# Tuning a minibinder against a pyocin knob domain-containing protein

The target is a pyocin knob domain-containing protein from Clostridium symbiosum, and the sequence used may be just one of its domains. The site combines a largely hydrophobic patch of strands with a neighbouring helical stretch.

Target sequence: MQIIVYHSKARKTMCGMGTFCLIGMISLQLTIQNGEMAFQELINSFNLNNATERKLYRAGNSATIKTLQNLPPAVSSGEVIIIWLPSLPDNSYGCQLLIHTSGAVQDVYLRHKYGSTWAGWGSFALS

The starting binder is a 68-residue minibinder with three helices: DRLKRILTKIGKKLGLSDEEIEEIYYELKEAKKEQENKGVKVKKVEEMSLNELIILVAQAIEAYKMSQ

The two are predicted to dock like this:
Amino acid sequence: MQIIVYHSKARKTMCGMGTFCLIGMISLQLTIQNGEMAFQELINSFNLNNATERKLYRAGNSATIKTLQNLPPAVSSGEVIIIWLPSLPDNSYGCQLLIHTSGAVQDVYLRHKYGSTWAGWGSFALS
Amino acid sequence: DRLKRILTKIGKKLGLSDEEIEEIYYELKEAKKEQENKGVKVKKVEEMSLNELIILVAQAIEAYKMSQ
């Protein structure tokens, strides 16, 4: 059974008339329409371990970044955007994606949450 | 194209297969067409900043996973 065929069948069944099953896609539609500002929360004096709601968490300057807990160790200035990507509906499992911008430099970090535990931050390049 | 490249890099980091990445890319293109057909202004991919593209890709992956 091919993934494409099965996924198409499941999508039709779940969404009835073959429309997208888009309860999670409300945020995507707002992103398509409004760019990066959909569902944004500006954070200050904030612990990133609590950034587990379906929204964008943003710290827009270096002074604010210095007030945050549990950033990647290399992130000390600039701006960050954090996105929670849940794996379960109760937010006990999932990943944080962190976008770090400092001048012309952009880095992306990821870490996994499993229950009450957070793995360390890993980084990767977008080029 | 920039959208496909960013989706692929982030999707592979999150453990998605090539087939899942292709499905998400298809769904993104269809979602943008659907909004345009409703008369909603949709920002063109070539006009999006890198941060906007990363956010779009992350939210598309989330929506895909929630639809599974």

At the outset, binder helix 1 lies against target L110, F124 and L126, and helix 2 touches target F20. Helix 3 runs across target L28, R54, I83, L85 and I99.

All structures and binding effects described here are computed predictions, with no measurements behind them. Each round applies a pair of binder substitutions to the baseline, meaning the best design so far, so an outcome belongs to the pair.

## Round 1: K41I/I54H

With K41I/I54H, the modelled interface deteriorates sharply. In the baseline, binder I54 on helix 3 packs against target I99 and L126, while loop residue K41 only grazes target Q33. The variant has no reliable docked structure, so there are no new contacts to inspect. A polar histidine between aliphatic side chains is a plausible cause, though the loop change may contribute.

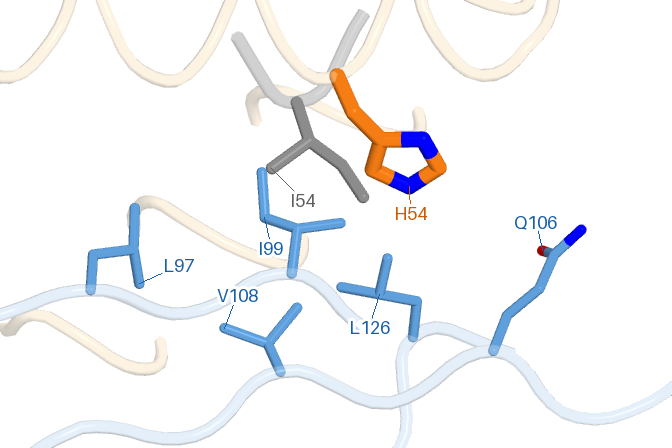
Binder I54H near target L97, I99 and L126, with the old side chain gray, the new one orange and target residues blue. These views use one predicted model apiece and draw its polar contacts as dashes; the text counts only contacts that most of the models share.

## Round 2: E27Y/I55R

E27Y/I55R makes the modelled interaction far weaker. Binder E27 on helix 2 ordinarily rests on target F20, and I55 on helix 3 sits against target L56 and I83. No convincing complex emerges after the change. Burying a charge is costly, so I suspect the arginine, without being able to clear the tyrosine.

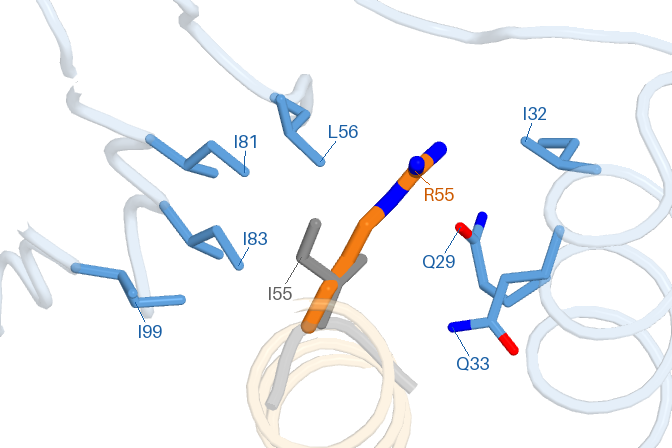
Binder I55R among target I32, L56, I81 and I83.

## Round 3: E23S/V40T

E23S/V40T leaves the modelled interface about as good as before. On helix 2, binder E23 has no consistent partner and serine merely brushes target H7. In the loop, threonine loses the faint contact of V40 with target Q33. The binder shifts, bringing its A63 onto target I23. Both substituted positions look peripheral, and the baseline stays.

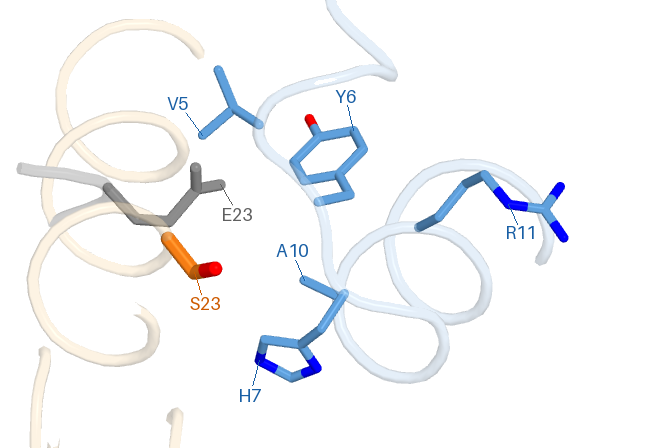
Binder E23S beside target Y6, H7 and R11.

## Round 4: I55D/E62F

The modelled interface deteriorates badly under I55D/E62F. Two kinds of helix 3 contact are at stake: the hydrophobic packing of I55 on target L56 and I83, and the salt bridge from E62 to target R54, with packing on target P86. The variant cannot be placed with confidence. It puts a charge on a greasy surface and removes one from an ion pair, and either could explain the loss.

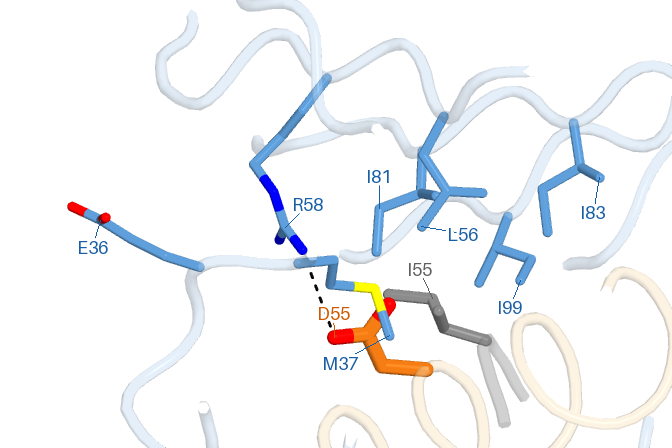
Binder I55D near target M37, L56, I81 and I83.

## Round 5: L50Y/I54F

For L50Y/I54F, the modelled interaction is essentially unchanged in strength. On helix 3, Y50 keeps the leucine's contact with target Q106 and adds target L126. F54 retains target I99, gives up L126, and reaches I83, L97, L98 and V108.

As the binder shifts, helix 1 gains some packing, but binder N51 loses its hydrogen bond to target Q106 and I55 leaves target I83. There is evidently room for aromatics, with gains and losses seeming to cancel. Neither substitution is kept.

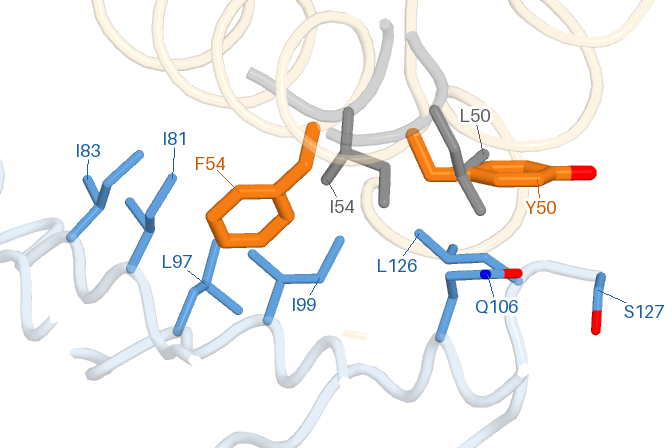
Binder I54F and L50Y with target I83, L97, I99, Q106 and L126.

## Round 6: I10A/Y64M

I10A/Y64M gives a much weaker modelled interaction. Binder I10 on helix 1 packs on target F124 in the baseline, whereas Y64 on helix 3 has no regular target contact. The variant's placement is uncertain. Alanine may be too short to cover the aromatic ring, or Y64 may matter to the binder's own fold.

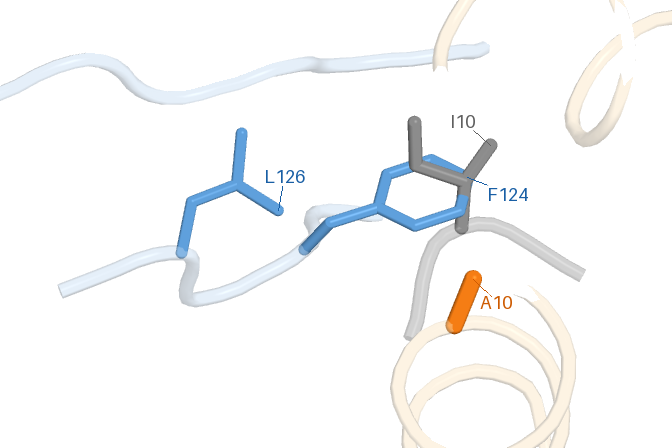
Binder I10A next to target F124 and L126.

## Round 7: E23F/A63H

With E23F/A63H, the modelled interface neither improves nor deteriorates appreciably. The binder repositions, and F23 on helix 2 finds target M14, where glutamate had no steady partner. On helix 3, H63 packs on target F20, whereas alanine only skimmed target G24. The added packing brings no net benefit, so the baseline stands.

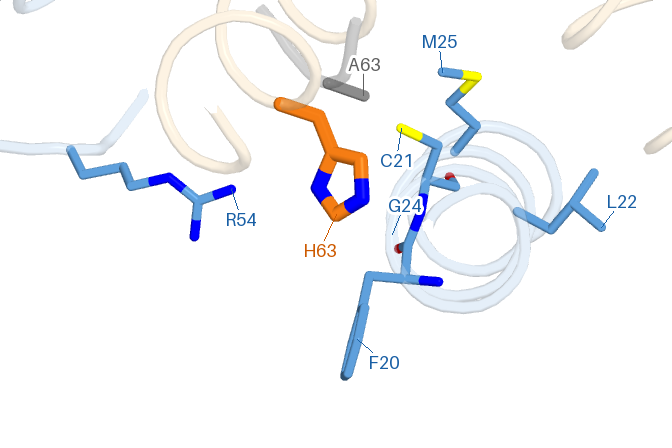
Binder A63H near target F20, G24 and M25.

## Round 8: L14P/E23R

L14P/E23R causes a steep deterioration of the modelled interface. Baseline L14 on helix 1 packs on target C95 and L110, and E23 makes no lasting contact. No trustworthy binding arrangement is found for the variant. Position 23 has tolerated serine and phenylalanine, which makes proline the likelier culprit: it removes the leucine side chain and lacks the backbone NH used in helical hydrogen bonding.

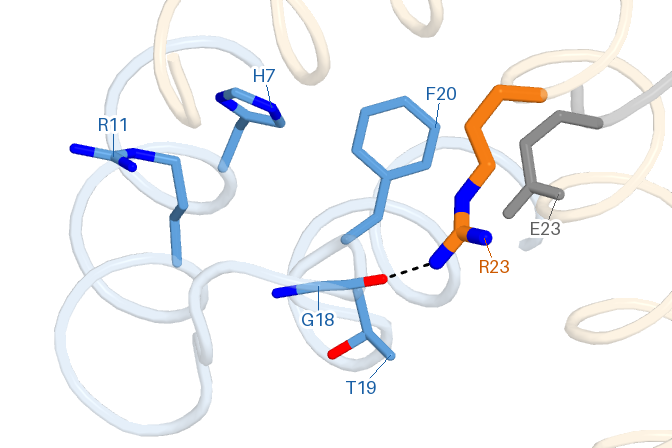
Binder E23R near target H7, R11 and F20.

## Round 9: I54M/Y64N

Under I54M/Y64N, the modelled interaction gets far weaker. The contacts of binder I54 with target I99 and L126 give way to no well-defined complex. Methionine is hydrophobic and phenylalanine was accommodated here, so neither polarity nor size is an obvious explanation. This is another large loss involving Y64, which hints at a structural role for it, though methionine's flexibility could also matter.

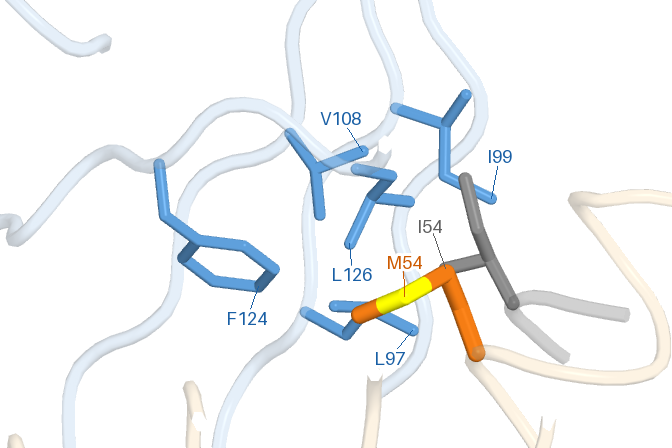
Binder I54M among target L97, I99, V108 and L126.

## Round 10: K41R/A58L

The modelled interface deteriorates severely with K41R/A58L. Binder A58 on helix 3 nestles against target I83 and L85, and K41 lightly touches target Q33. The variant does not dock convincingly. Leucine may overfill a space suited to a methyl group. Arginine preserves the loop's charge and looks milder, but its effect cannot be separated out.

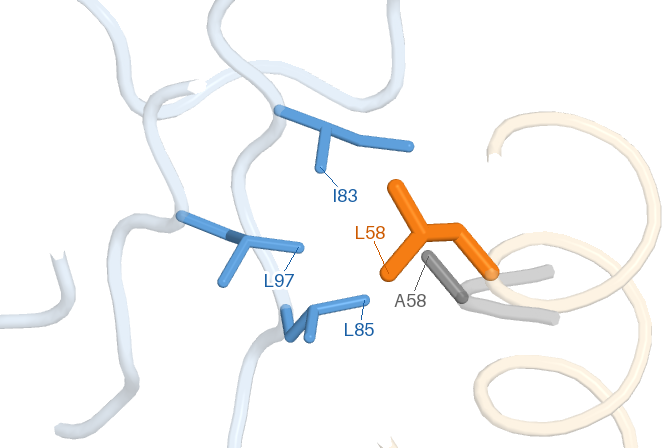
Binder A58L facing target I83, L85 and L97.

## Round 11: E27M/E62D

With E27M/E62D, the modelled interface improves. On helix 3, D62 keeps the salt bridge and packing with target R54 but lets go of target P86. On helix 2, M27 has no steady contact in this model, where glutamate rested on target F20.

The binder shifts, and its M66 now packs on target R54 too. The shorter acid may favor this seating, although the contacts do not fully explain the gain. This pair becomes the baseline.

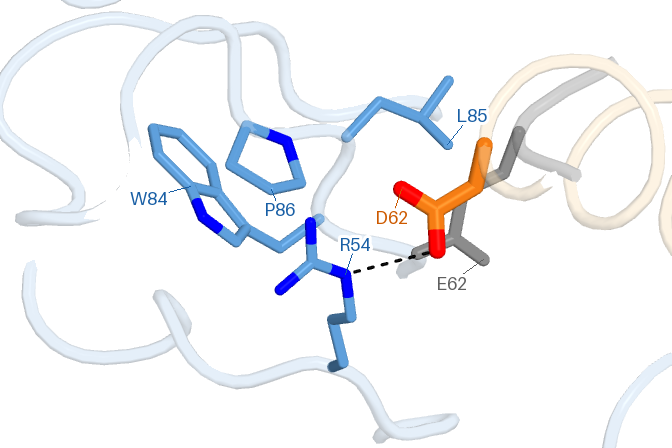
Binder E62D with target R54, L85 and P86.

## Round 12: E52Q/K65R

The modelled interaction gets stronger with E52Q/K65R. Both sit on helix 3. Binder E52 packs on target G35, which glutamine only brushes, while R65 grazes target L85, P86 and S87 where lysine grazed S87 alone. Such light contacts explain little, though removing a negative charge near target E36 might help. Both substitutions are carried forward.

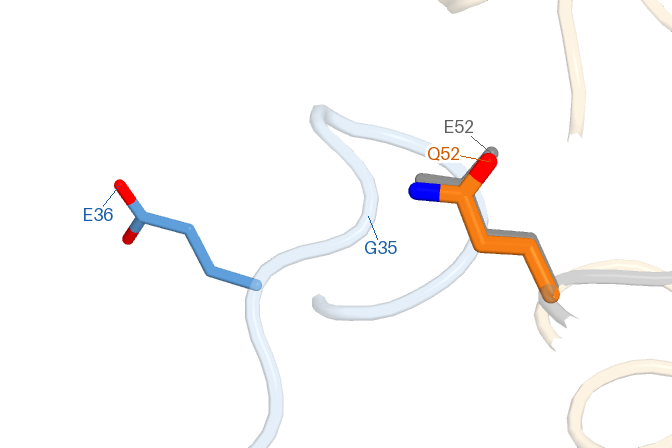
Binder E52Q beside target G35 and E36.

## Round 13: K13H/L56K

K13H/L56K makes the modelled interaction weaker. On helix 1, histidine packs on target F124 just as lysine does. On helix 3, binder L56 packs on target T31 in the current baseline, but lysine barely reaches target Q33, and the binder moves. Trading hydrophobic packing for a charged side chain is the more visible cost, and the pair is dropped.

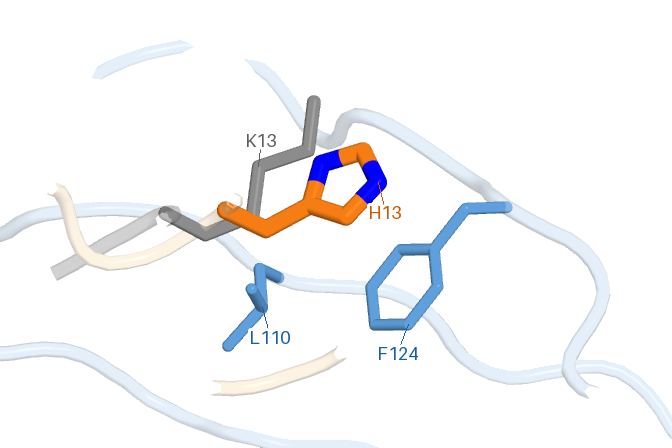
Binder K13H near target L110 and F124.

## Round 14: L14N/M27T

L14N/M27T brings a large deterioration in the modelled interface. Binder L14 covers target C95 and L110, while asparagine keeps only C95. M27, which packs on target M14 and F20 in this baseline, becomes a threonine against target L22 and I23.

In the shifted complex, binder K13 gains a backbone hydrogen bond to target H112 and A31 meets target I26, but N51 loses its hydrogen bond to target T101. Both replacements are more polar and less favorable in helices, which probably outweighs the new contacts. The baseline holds.

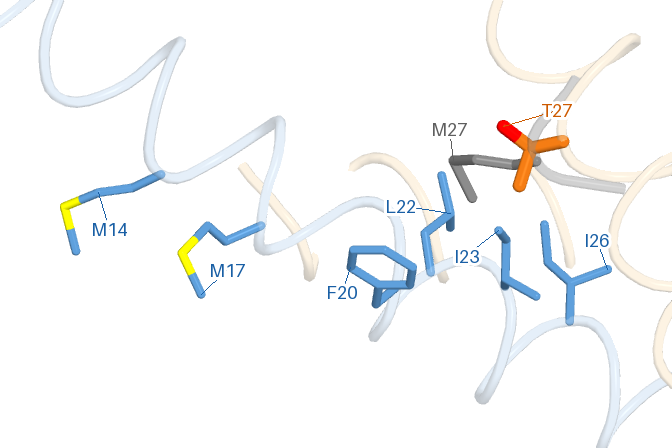
Binder M27T among target M14, F20, L22 and I23.

## Round 15: I10Y/M66Y

The modelled interaction becomes much weaker with I10Y/M66Y. Baseline I10 packs on target F124 and L126, and M66, late in helix 3, lies on target R54. The double tyrosine variant has no dependable placement. Alongside round 6, this suggests position 10 needs a medium-sized hydrophobe, but both tests include a second change.

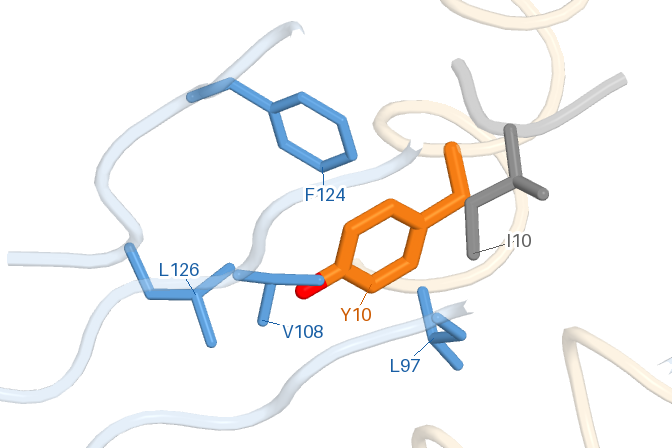
Binder I10Y near target V108, F124 and L126.

## Round 16: Q35L/Q59L

Q35L/Q59L improves the modelled interface. On helix 2, binder Q35 packs only on target Q29, whereas leucine also covers I26 and L30. On helix 3, Q59 skims target S27, L28, T31 and L56 in this baseline, while leucine settles on L28.

The binder shifts so that its M27 packs on target C21, L22 and M25, although A58 loses target I83. Replacing polar amides with leucines plausibly suits the nonpolar side chains of the target's helical stretch. Both join the baseline.

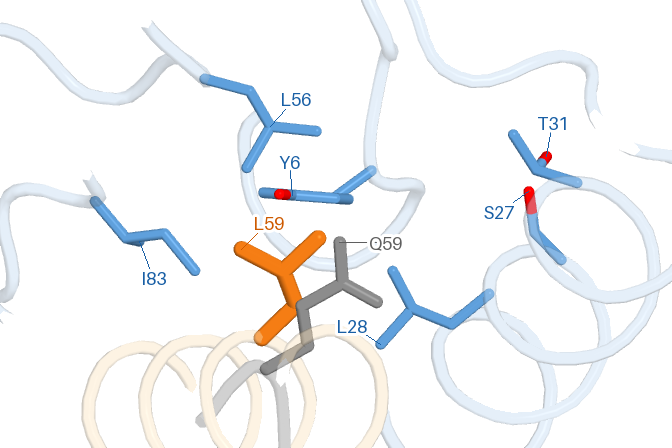
Binder Q59L with target S27, L28, T31 and L56.

## Round 17: L35F/K43G

With L35F/K43G, the modelled interface deteriorates markedly. F35 keeps target I26 and picks up L22, but abandons Q29 and L30. In the loop, binder K43 packs on target Q33 and makes a backbone hydrogen bond to it, while glycine only grazes Q29 and Q33. Binder M27 also loses target L22, and E34 loses target I26.

Glycine still has a backbone, but its flexibility may loosen the loop, and the ring may fit less well than leucine. Neither is retained.

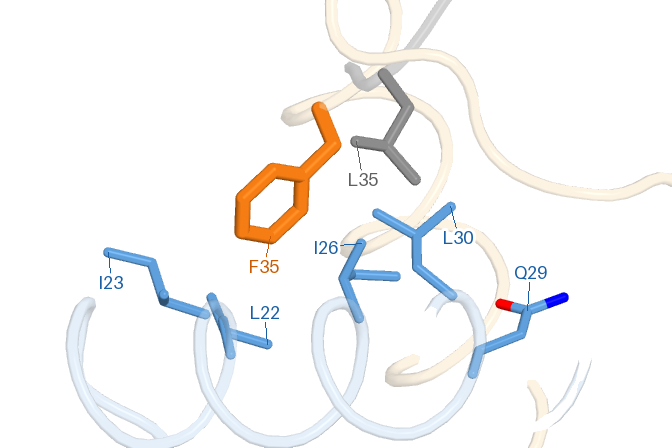
Binder L35F near target L22, I26, Q29 and L30.

## Round 18: K41Q/D62K

K41Q/D62K leaves the modelled interaction far weaker. Binder K41 by now makes a backbone hydrogen bond to target Q33, which glutamine does not maintain. D62 pairs with target R54 and packs on L85, whereas lysine touches only target P86.

Binder R5 gains a hydrogen bond to the backbone of target L126 and A58 regains target I83, but helix 2 loses packing on target M25 and L30. Charge reversal beside an arginine is a likely cause, perhaps compounded by the lost loop contact. The baseline is unchanged.

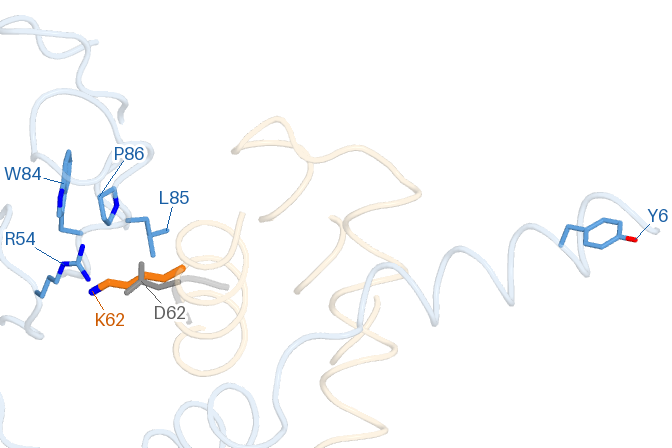
Binder D62K with target R54, L85 and P86.

## Round 19: K32I/L50I

The modelled interface deteriorates with K32I/L50I. On helix 2, binder K32 packs on target Q29, and isoleucine has no steady partner. On helix 3, I50 keeps the leucine's contact with target Q106.

The binder shifts: its A58 recovers target I83, but M27 and L28 leave target M25, and A31 leaves target I26. Isoleucine may lack lysine's reach, loosening helix 2. The pair is not kept.

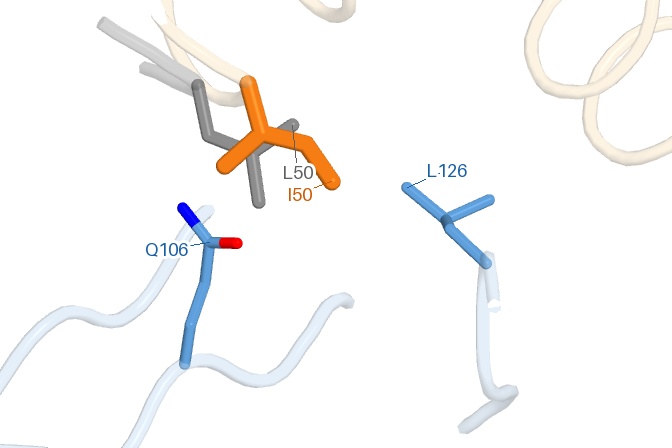
Binder L50I beside target Q106 and L126.

## What this target wants from a binder

The best design is the round 16 baseline, carrying E27M/Q35L/E52Q/Q59L/E62D/K65R. Its modelled interaction is far stronger than that of the start, and its interface is predicted with confidence.

Final sequence: DRLKRILTKIGKKLGLSDEEIEEIYYMLKEAKKELENKGVKVKKVEEMSLNQLIILVALAIDAYRMSQ

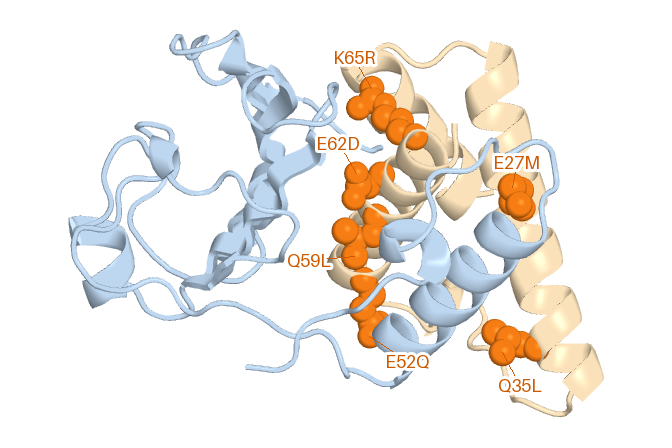
The final complex, with the target pale blue, the binder pale orange and side chains that differ from the start as orange spheres.

On the target's strands, the predictions favor fitted hydrophobic side chains: binder I10 on target F124, L14 on target C95, I54 on target I99 and L126, and a small A58 on target L85. Binder I55 bridges both parts of the site, touching target I32, M37, L56 and I81.

Along the target's helical stretch, they favor aliphatic coverage. Binder M27, L28, A31 and L35 spread over target C21, L22, M25, I26 and L30, while binder L56 and L59 meet target L28. The long side chain of binder K32 lies on target Q29.

Polar contacts complete the modelled interface. The predictions favor an acid at binder position 62 for target R54, with M66 packing alongside. Binder N51 hydrogen bonds to target T101 and Q106, Q52 to the backbone of target I32, and K9 to the backbone of target A125 and S127. The loop backbone at binder K41 and K43 holds target Q33.

The predictions argue against charge at binder positions 55 and 56, proline or a polar residue at 14, extra bulk at 35 or 58, a large size change at 10, glycine at 43 and loss of the acid at 62. Binder K41 and Y64 also look safer left alone. Since every substitution comes with a partner, these individual preferences remain inferences. Extra packing alone is no guarantee either, as rounds 5 and 7 add it without a predicted gain.